The target is a bacterial DUF2262 domain-containing protein, and the starting design is a 65-residue helical minibinder. All structures and changes in binding described here are computed predictions, and none has been checked by measurement.

Target sequence: MSNIIYNEHEEAYELPYKLWDGMTTVRFYTENEETIIKNLSDIAVKLARLDGGRNTLAAMLIDDGFYEGGNADALAKGMKLRNVYVDIDDEETVVCFETGTEDGYMEGFVHVELFGELFEITGWAD

Starting binder sequence: MIITSEDIKNNKEVVKEILKEEVEYLKKQGLNKKEILKFFKEKYKGLGDYYQYKIIKYAYKAIKQ

The two are predicted to dock like this:
Amino acid sequence: MSNIIYNEHEEAYELPYKLWDGMTTVRFYTENEETIIKNLSDIAVKLARLDGGRNTLAAMLIDDGFYEGGNADALAKGMKLRNVYVDIDDEETVVCFETGTEDGYMEGFVHVELFGELFEITGWAD
Amino acid sequence: MIITSEDIKNNKEVVKEILKEEVEYLKKQGLNKKEILKFFKEKYKGLGDYYQYKIIKYAYKAIKQ
């Protein structure tokens, strides 16, 4: 059983998870814990794809113009996760997250979805 | 009109239509993509990070249409 905790202030379930060499609180804005448990295998697959997709995402961000340095490896090493959410809808899980750099390589934080195996940029904000 | 977290939870398609109309209005006022997203970030900063993320997502998709 995973260490899922309900956060009353956020009105969300939380799961500590190791992503990009750091501990991250993954949040689920669902009505009950059972929905998370029923989808744990798909959630784990999607979070593993996020964890392993750092360099692919960095290259995509360079191609889309969010970073002008041209070095995907350097961007990938500097990228941090700010917020990670998992949406569960009709037996489909989507990992939603925000990423940026502390040193200002990127202005603000880029909003991204991992749907299936593909990253899609969904916005950005400071 | 102010979108609430309950609207996002329960009336997602209505929220998308409202944001589409607001985006079209802001485009007609001459705002570019960055300015529009900044507007929504500020307007909805009280919703918390998750629902603000949803607002930004729906606004961004409306900008691209």

Binder helix 4 lies across the target's strands, with D49, Y50, Y53, K54, I56, K57 and Y60 facing a surface that includes target Y85, D87, H111, E113 and T122. Helix 3 sits beside target W124 and the acidic loop residues E107 and D126. Each variant is made from, and compared with, the parent sequence, meaning the best design up to that point.

## Variant 1: D49L

Binder D49, in helix 4, hydrogen-bonds to target N83 and rests against it. The predicted interaction with the target suffers greatly in the D49L variant. No reliable binding arrangement emerges, possibly because leucine cannot supply the polar contact. The parent sequence is kept.

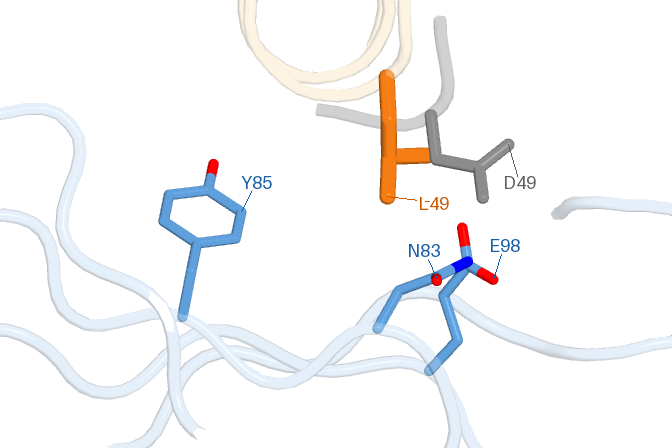
D49L near target N83, Y85 and E98, with the old side chain in gray, the new one in orange and target residues in blue. Each close-up shows one of several predicted models, with close polar atoms joined by dashes; the text goes by what most predictions agree on, which may be fewer bonds.

## Variant 2: E6K and Y50I

Binder E6, in helix 1, has no stable target contact, while Y50, in helix 4, lies against target Y29 and Y85 and hydrogen-bonds to Y85 and D87. Predicted affinity falls far below that of the parent sequence, and both changes are dropped. The model cannot place the binder with confidence. Losing the ring and hydroxyl of Y50 is a plausible cause, but E6K may contribute.

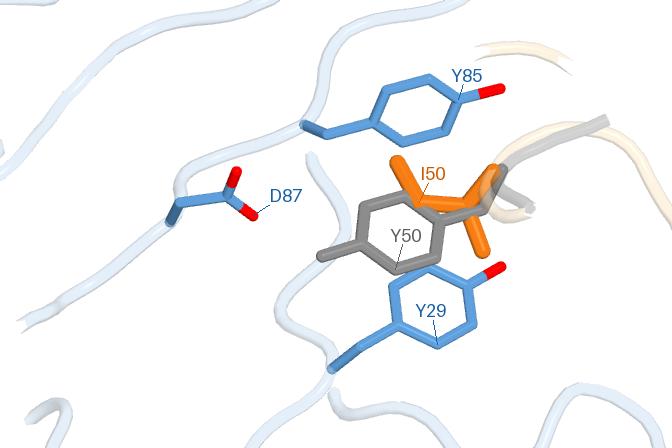
Y50I with target Y29, Y85 and D87, the variant overlaid on the earlier design's pose.

## Variant 3: K41Q and K61Q

Binder K41, in helix 3, touches target A125 and hydrogen-bonds to the D126 backbone, close to the positive charge of target R82. K61, in helix 4, only grazes target E120. The pair is predicted to be highly favorable and enters the parent sequence.

Q41 keeps the A125 and D126 contacts, Q61 makes no lasting contact, and binder K38 now lies against target W124. Neutral glutamine probably relieves repulsion from R82 while preserving the hydrogen bond, although neither change is tested alone.

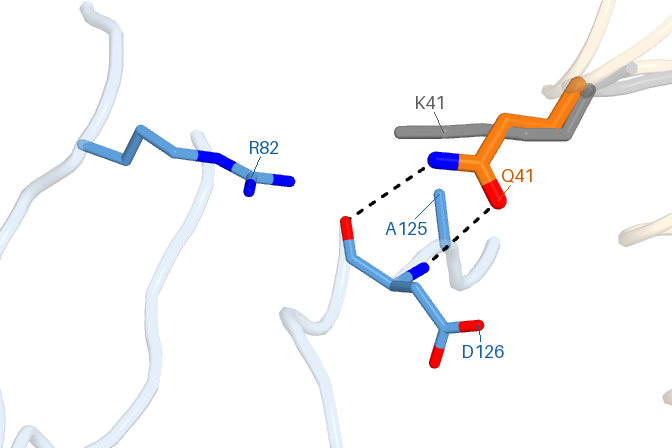
K41Q beside target R82, A125 and D126.

## Variant 4: Y50F and Y53F

Binder Y50 hydrogen-bonds to target D87. Y53, also in helix 4, sits among target Y85, C96, E98 and H111 and hydrogen-bonds to T122 and the V112 backbone. According to the prediction, this variant binds far worse than the parent sequence, and it is discarded. Its placement is uncertain. Both rings remain, which suggests that at least one hydroxyl matters.

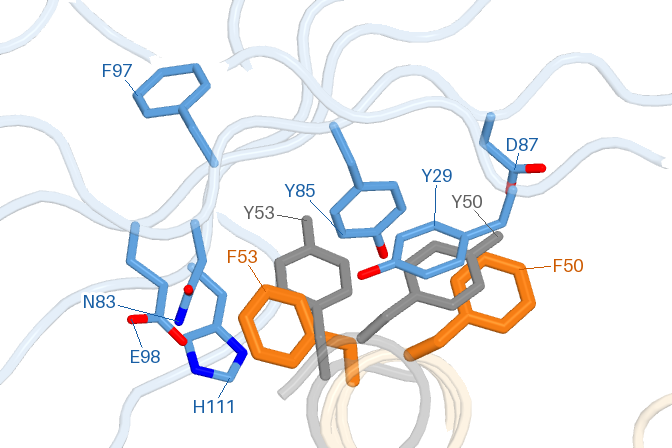
Y50F and Y53F amid target Y29, Y85, D87, E98 and H111.

## Variant 5: Y53F

This change removes only the hydroxyl of binder Y53, which bonds to target V112 and T122. Binding is expected to decrease sharply, so tyrosine stays. F53 touches target N83, Y85, E98 and H111 but loses C96 and both hydrogen bonds. The hydroxyl appears to anchor the ring on the strands, and its loss could by itself explain variant 4.

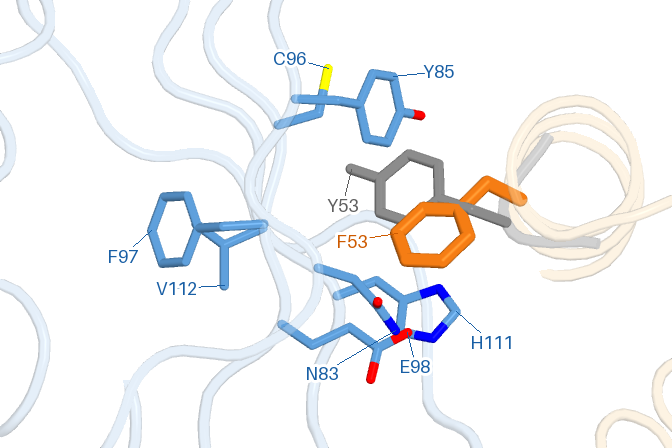
Y53F among target N83, Y85, C96, E98, H111 and V112.

## Variant 6: K38R

Binder K38, in helix 3, rests on target W124 and forms a salt bridge with D126. As a result of K38R, predicted affinity increases, and the change is carried forward. R38 keeps these contacts and adds a salt bridge to target E107. Its longer reach and broad guanidinium group probably let it engage both acidic loops at once.

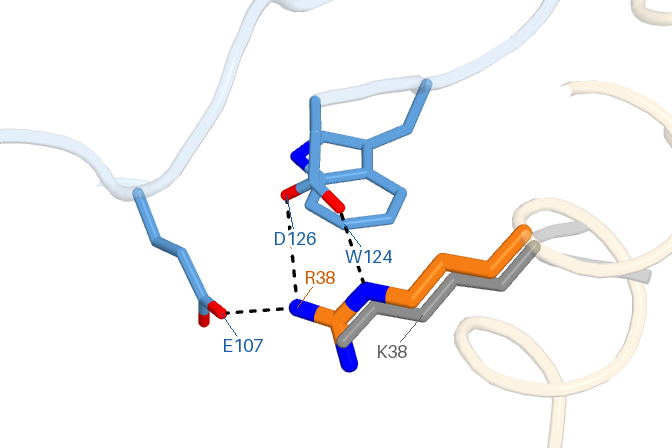
K38R with target E107, W124 and D126.

## Variant 7: D49T and Y53F

In the current parent sequence, binder D49 makes a backbone hydrogen bond to target Y85, and Y53 still bonds to V112 and T122. The modelled interaction suffers severely, and neither change is kept. The binder shifts, T49 only brushes target E10, Y29 and N83, and F53 again lacks the hydrogen bonds. Y53F is already very damaging alone, so the effect of threonine is unclear.

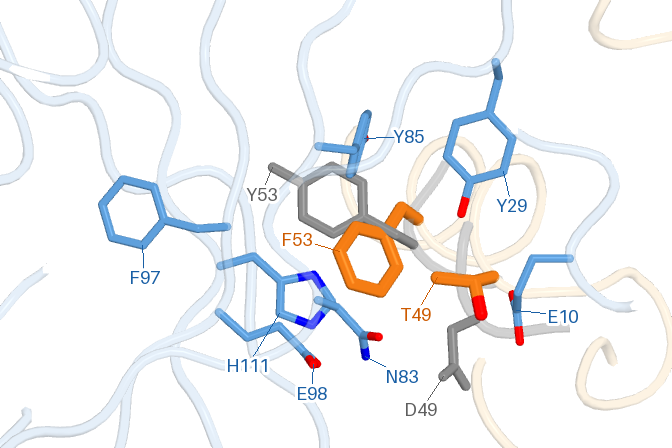
D49T and Y53F near target E10, Y29, N83, Y85, E98 and H111.

## Variant 8: G48P and Y50F

Binder G48, in the loop before helix 4, makes no steady contact. Y50 lies against target Y29, Y85 and D87 and hydrogen-bonds to D87. Predicted affinity remains about level with the parent sequence, which is retained.

F50 loses the hydrogen bond but keeps the packing and adds target C96, while P48 touches target E10. Elsewhere, binder K9 gains a salt bridge to target E11, and Y53 loses contact with target E98. The Y50 hydroxyl seems dispensable here, though proline may be compensating.

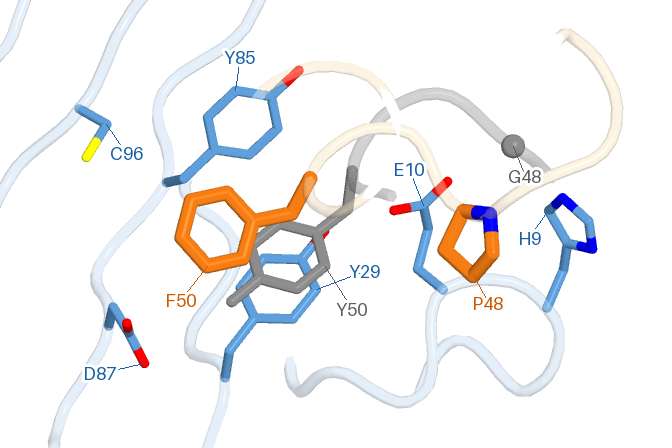
G48P and Y50F beside target E10, Y29, Y85, D87 and C96.

## Variant 9: R38H and Y50P

Binder R38 bridges target E107 and D126, and Y50 covers target Y29 and Y85. The combination is computed to be highly unfavorable and is set aside. No dependable complex is found. Histidine is shorter than arginine and mostly uncharged, and proline removes the aromatic ring and may distort helix 4, so either could be responsible.

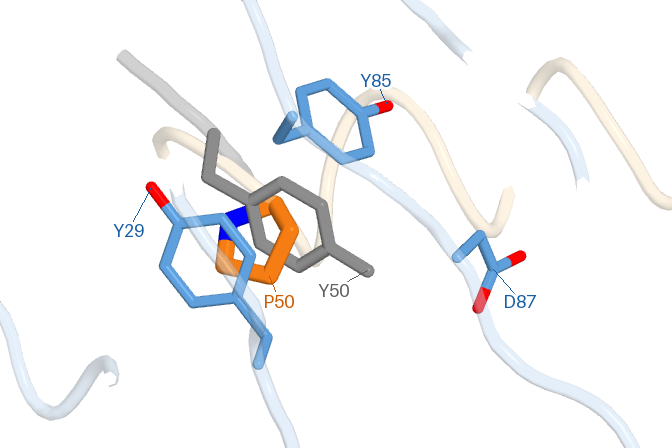
Y50P with target Y29, Y85 and D87.

## Variant 10: Y51F and K57Y

In binder helix 4, Y51 makes only marginal contact with target Y29, while K57 forms a salt bridge with target E113. The variant is predicted to bind much more weakly, leaving the parent sequence unchanged. The model finds no trustworthy placement. Exchanging the salt bridge for a bulky neutral ring is the likelier cause, but the changes are not separated.

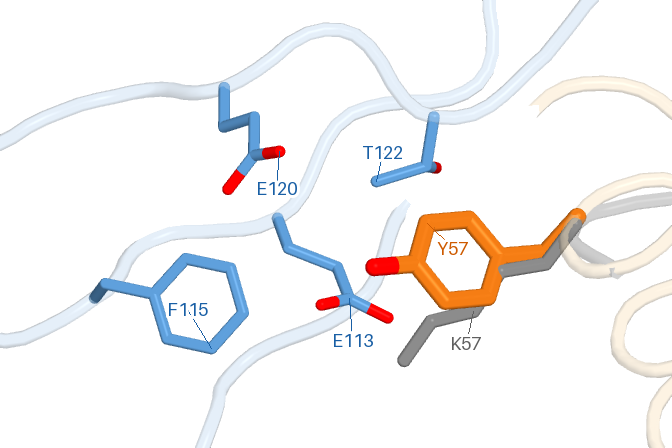
K57Y near target E113, F115, E120 and T122, the variant superposed on the earlier design's pose.

## Variant 11: D49N

Binder D49, whose contact is a backbone hydrogen bond to target Y85, becomes the similarly sized but neutral asparagine. Binding is expected to drop steeply, and aspartate is kept. The binder has no well-defined position, a result the backbone contact does not explain. Since leucine also fares poorly, the carboxylate itself may matter, perhaps by stabilizing the start of helix 4.

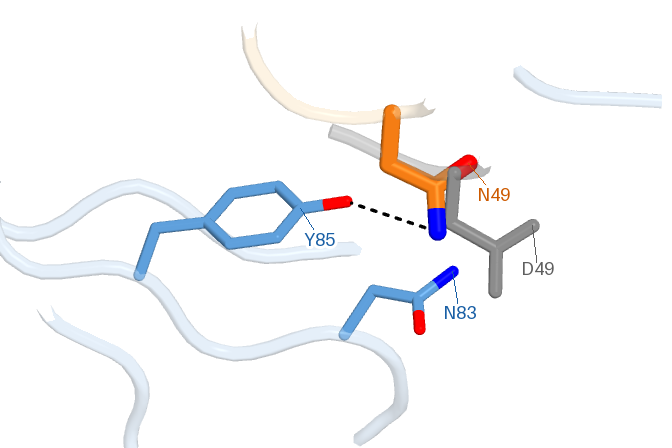
D49N next to target N83 and Y85.

## Variant 12: R38E and Y53D

Binder R38 pairs with target E107 and D126, and Y53 lies between target Y85 and H111, touching E98. With these changes, predicted affinity decreases greatly, and both are rejected. No convincing complex results. Each places a negative charge near target acids, and aspartate also removes the anchoring tyrosine, so both probably contribute.

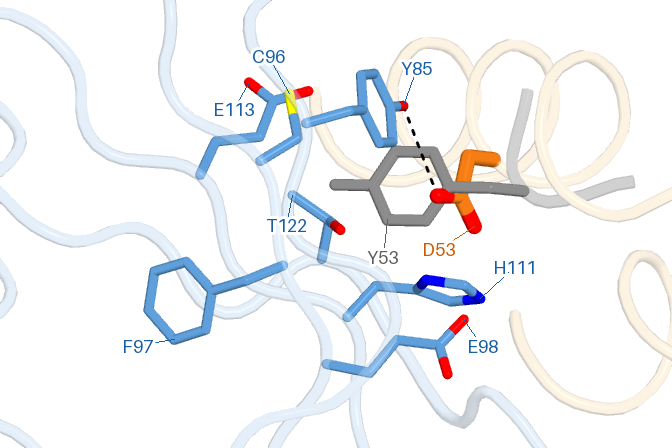
Y53D among target Y85, C96, E98, H111, E113 and T122.

## Variant 13: I2M and K33M

Neither binder I2, near the N-terminus, nor K33, in helix 3, has a persistent target contact in the current parent sequence. The predicted interaction benefits, and both changes are carried forward. M2 still makes no steady contact, whereas M33 settles against target F66. A flexible nonpolar side chain suits this aromatic loop residue and is the likely source of the gain, though K33M is not tested alone.

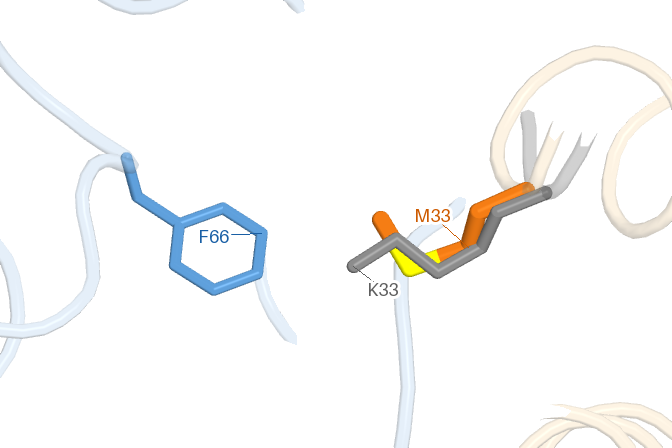
K33M beside target F66.

## Variant 14: Y50I

Binder Y50, which touches target Y29, Y85 and D87, is now changed alone. Predicted affinity is diminished, and the parent sequence stands. I50 keeps Y29 and Y85 but loses D87, and binder D49 loses its backbone bond to target Y85. Together with variant 8, this suggests that a flat ring fits the site better than a branched aliphatic group.

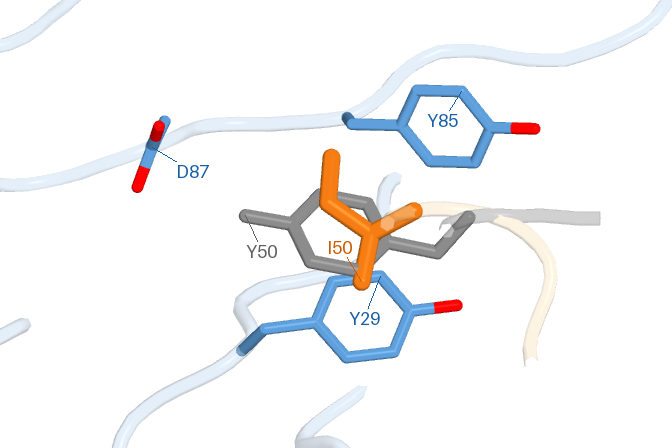
Y50I against target Y29, Y85 and D87.

## Variant 15: D49M and K54R

Binder D49 bonds through its backbone to target Y85, and K54, in helix 4, forms a salt bridge with target D87. The pair is predicted to be unfavorable and is not adopted. R54 preserves the salt bridge, M49 trades the hydrogen bond for packing against target Y29, N83 and Y85, and binder I56 loses target G123. The new packing may not make up for losing aspartate, although K54R could share the cost.

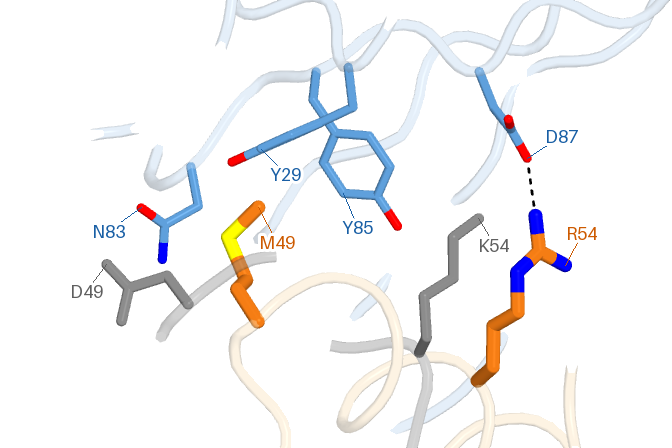
D49M and K54R with target Y29, N83, Y85 and D87.

## Variant 16: L37Y and R38E

Binder L37 and R38, in helix 3, both rest on target W124, and R38 also bridges E107 and D126. The prediction has this variant binding far worse, so the parent sequence remains.

Y37 keeps W124 and hydrogen-bonds to the target backbone at W124 and A125, but E38 loses the salt bridges and sits near the like-charged D126. Binder M33 and Q41 also lose contacts. Charge repulsion probably unsettles helix 3, and the bulk of tyrosine may add to this.

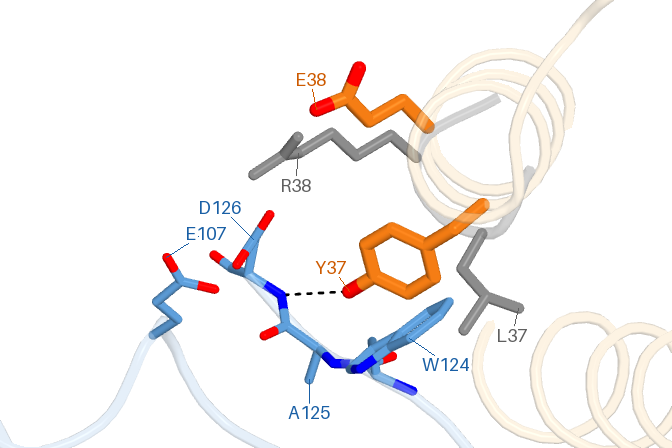
L37Y and R38E near target E107, W124, A125 and D126.

## Variant 17: Y50E and Y53W

Binder Y50 hydrogen-bonds to target D87, and Y53 to target V112 and T122. Binding is expected to weaken greatly, and both tyrosines are retained. The variant cannot be positioned reliably. Glutamate would bring a negative charge toward D87, and tryptophan is larger than tyrosine and lacks its hydroxyl, so either could account for the loss.

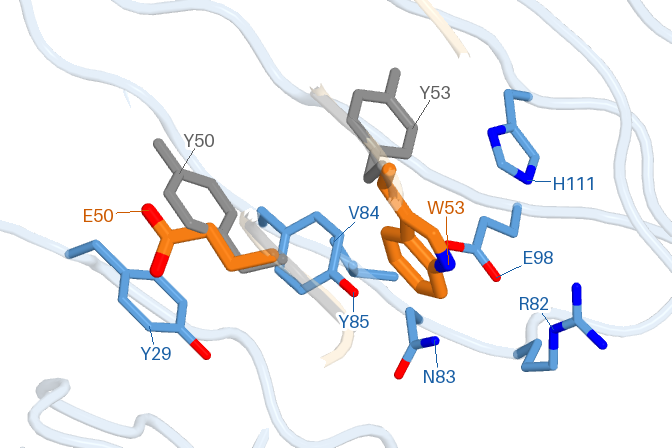
Y50E and Y53W near target Y29, N83, Y85, E98 and H111, the variant laid over the earlier design's pose.

## Variant 18: K34R

Binder K34, in helix 3, forms a salt bridge with target E107 and lies against W124. As a result of K34R, computed affinity decreases, and lysine is kept. R34 makes the same contacts, but binder M33 loses target F66 and I56 loses target G123. Unlike at position 38, arginine gains no partner, and its larger head may disturb the neighboring packing.

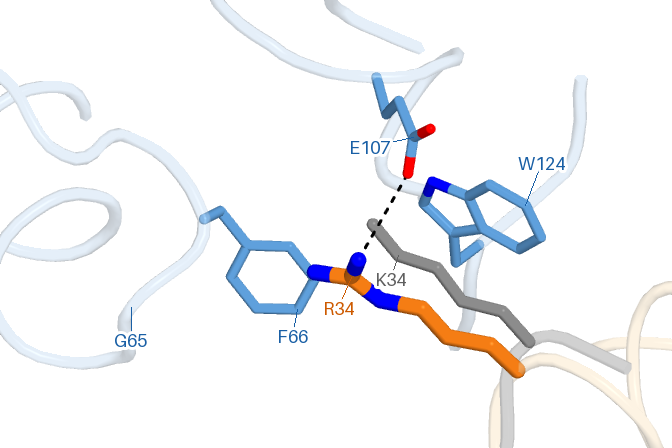
K34R with target G65, F66, E107 and W124.

## Variant 19: L37V and Y60V

Binder L37 touches target W124, and Y60, in helix 4, covers target I121, T122 and G123. The predicted interaction suffers heavily, and neither change is kept. V37 still reaches W124, but V60 only skims T122 and G123. Binder K34 and R38 lose their packing on W124, and M33 moves to it from F66. The smaller side chains probably leave this region underfilled, though their separate effects are unknown.

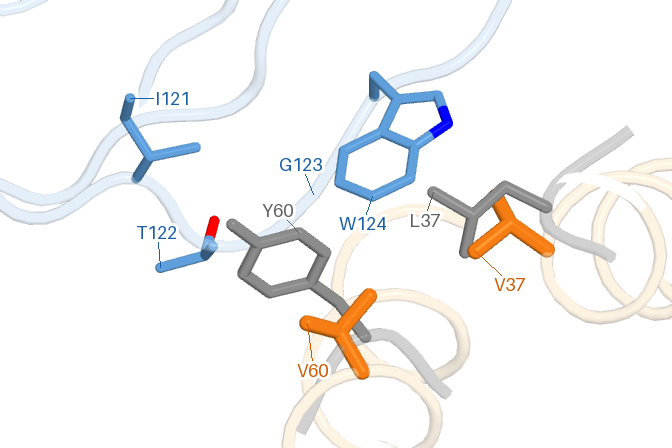
L37V and Y60V beside target I121, T122, G123 and W124.

## The final design and the target's preferences

The best design is variant 13, which carries I2M, K33M, K38R, K41Q and K61Q. It is predicted to bind far better than the starting design, with a confidently modelled interface.

Final binder sequence: MMITSEDIKNNKEVVKEILKEEVEYLKKQGLNMKEILRFFQEKYKGLGDYYQYKIIKYAYQAIKQ

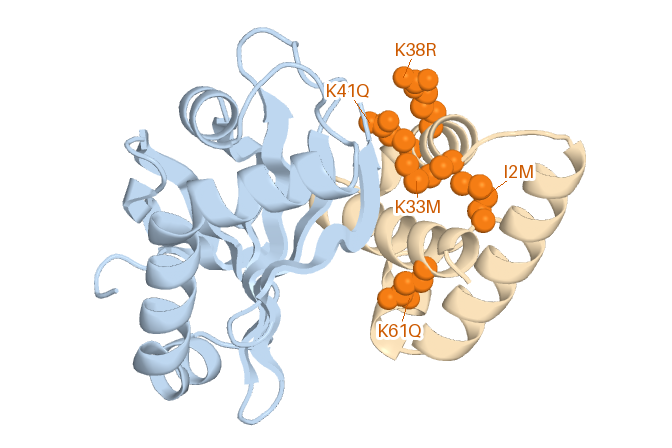
The final complex, with the target in pale blue, the binder in pale orange and side chains that differ from the start as orange spheres.

On helix 4, the predictions favor tyrosine at position 53, with its hydroxyl bonded to target V112 and T122, an aromatic ring at 50 against target Y29 and Y85, and aspartate at 49. Evidence from paired changes also supports a positive charge at 57 for target E113 and a large side chain at 60 over target I121 to G123. Binder K54 and I56 complete this face, contacting target D87 and H111 respectively.

On helix 3, they favor lysine at 34 and arginine at 38 for the target's acidic loops, with L37 against target W124. Less certainly, they favor methionine at 33 for target F66 and a neutral polar residue at 41 near target R82. They disfavor replacing D49, removing the Y53 hydroxyl, enlarging K34, shrinking positions 37 and 60 together, and placing acidic side chains beside the target's own.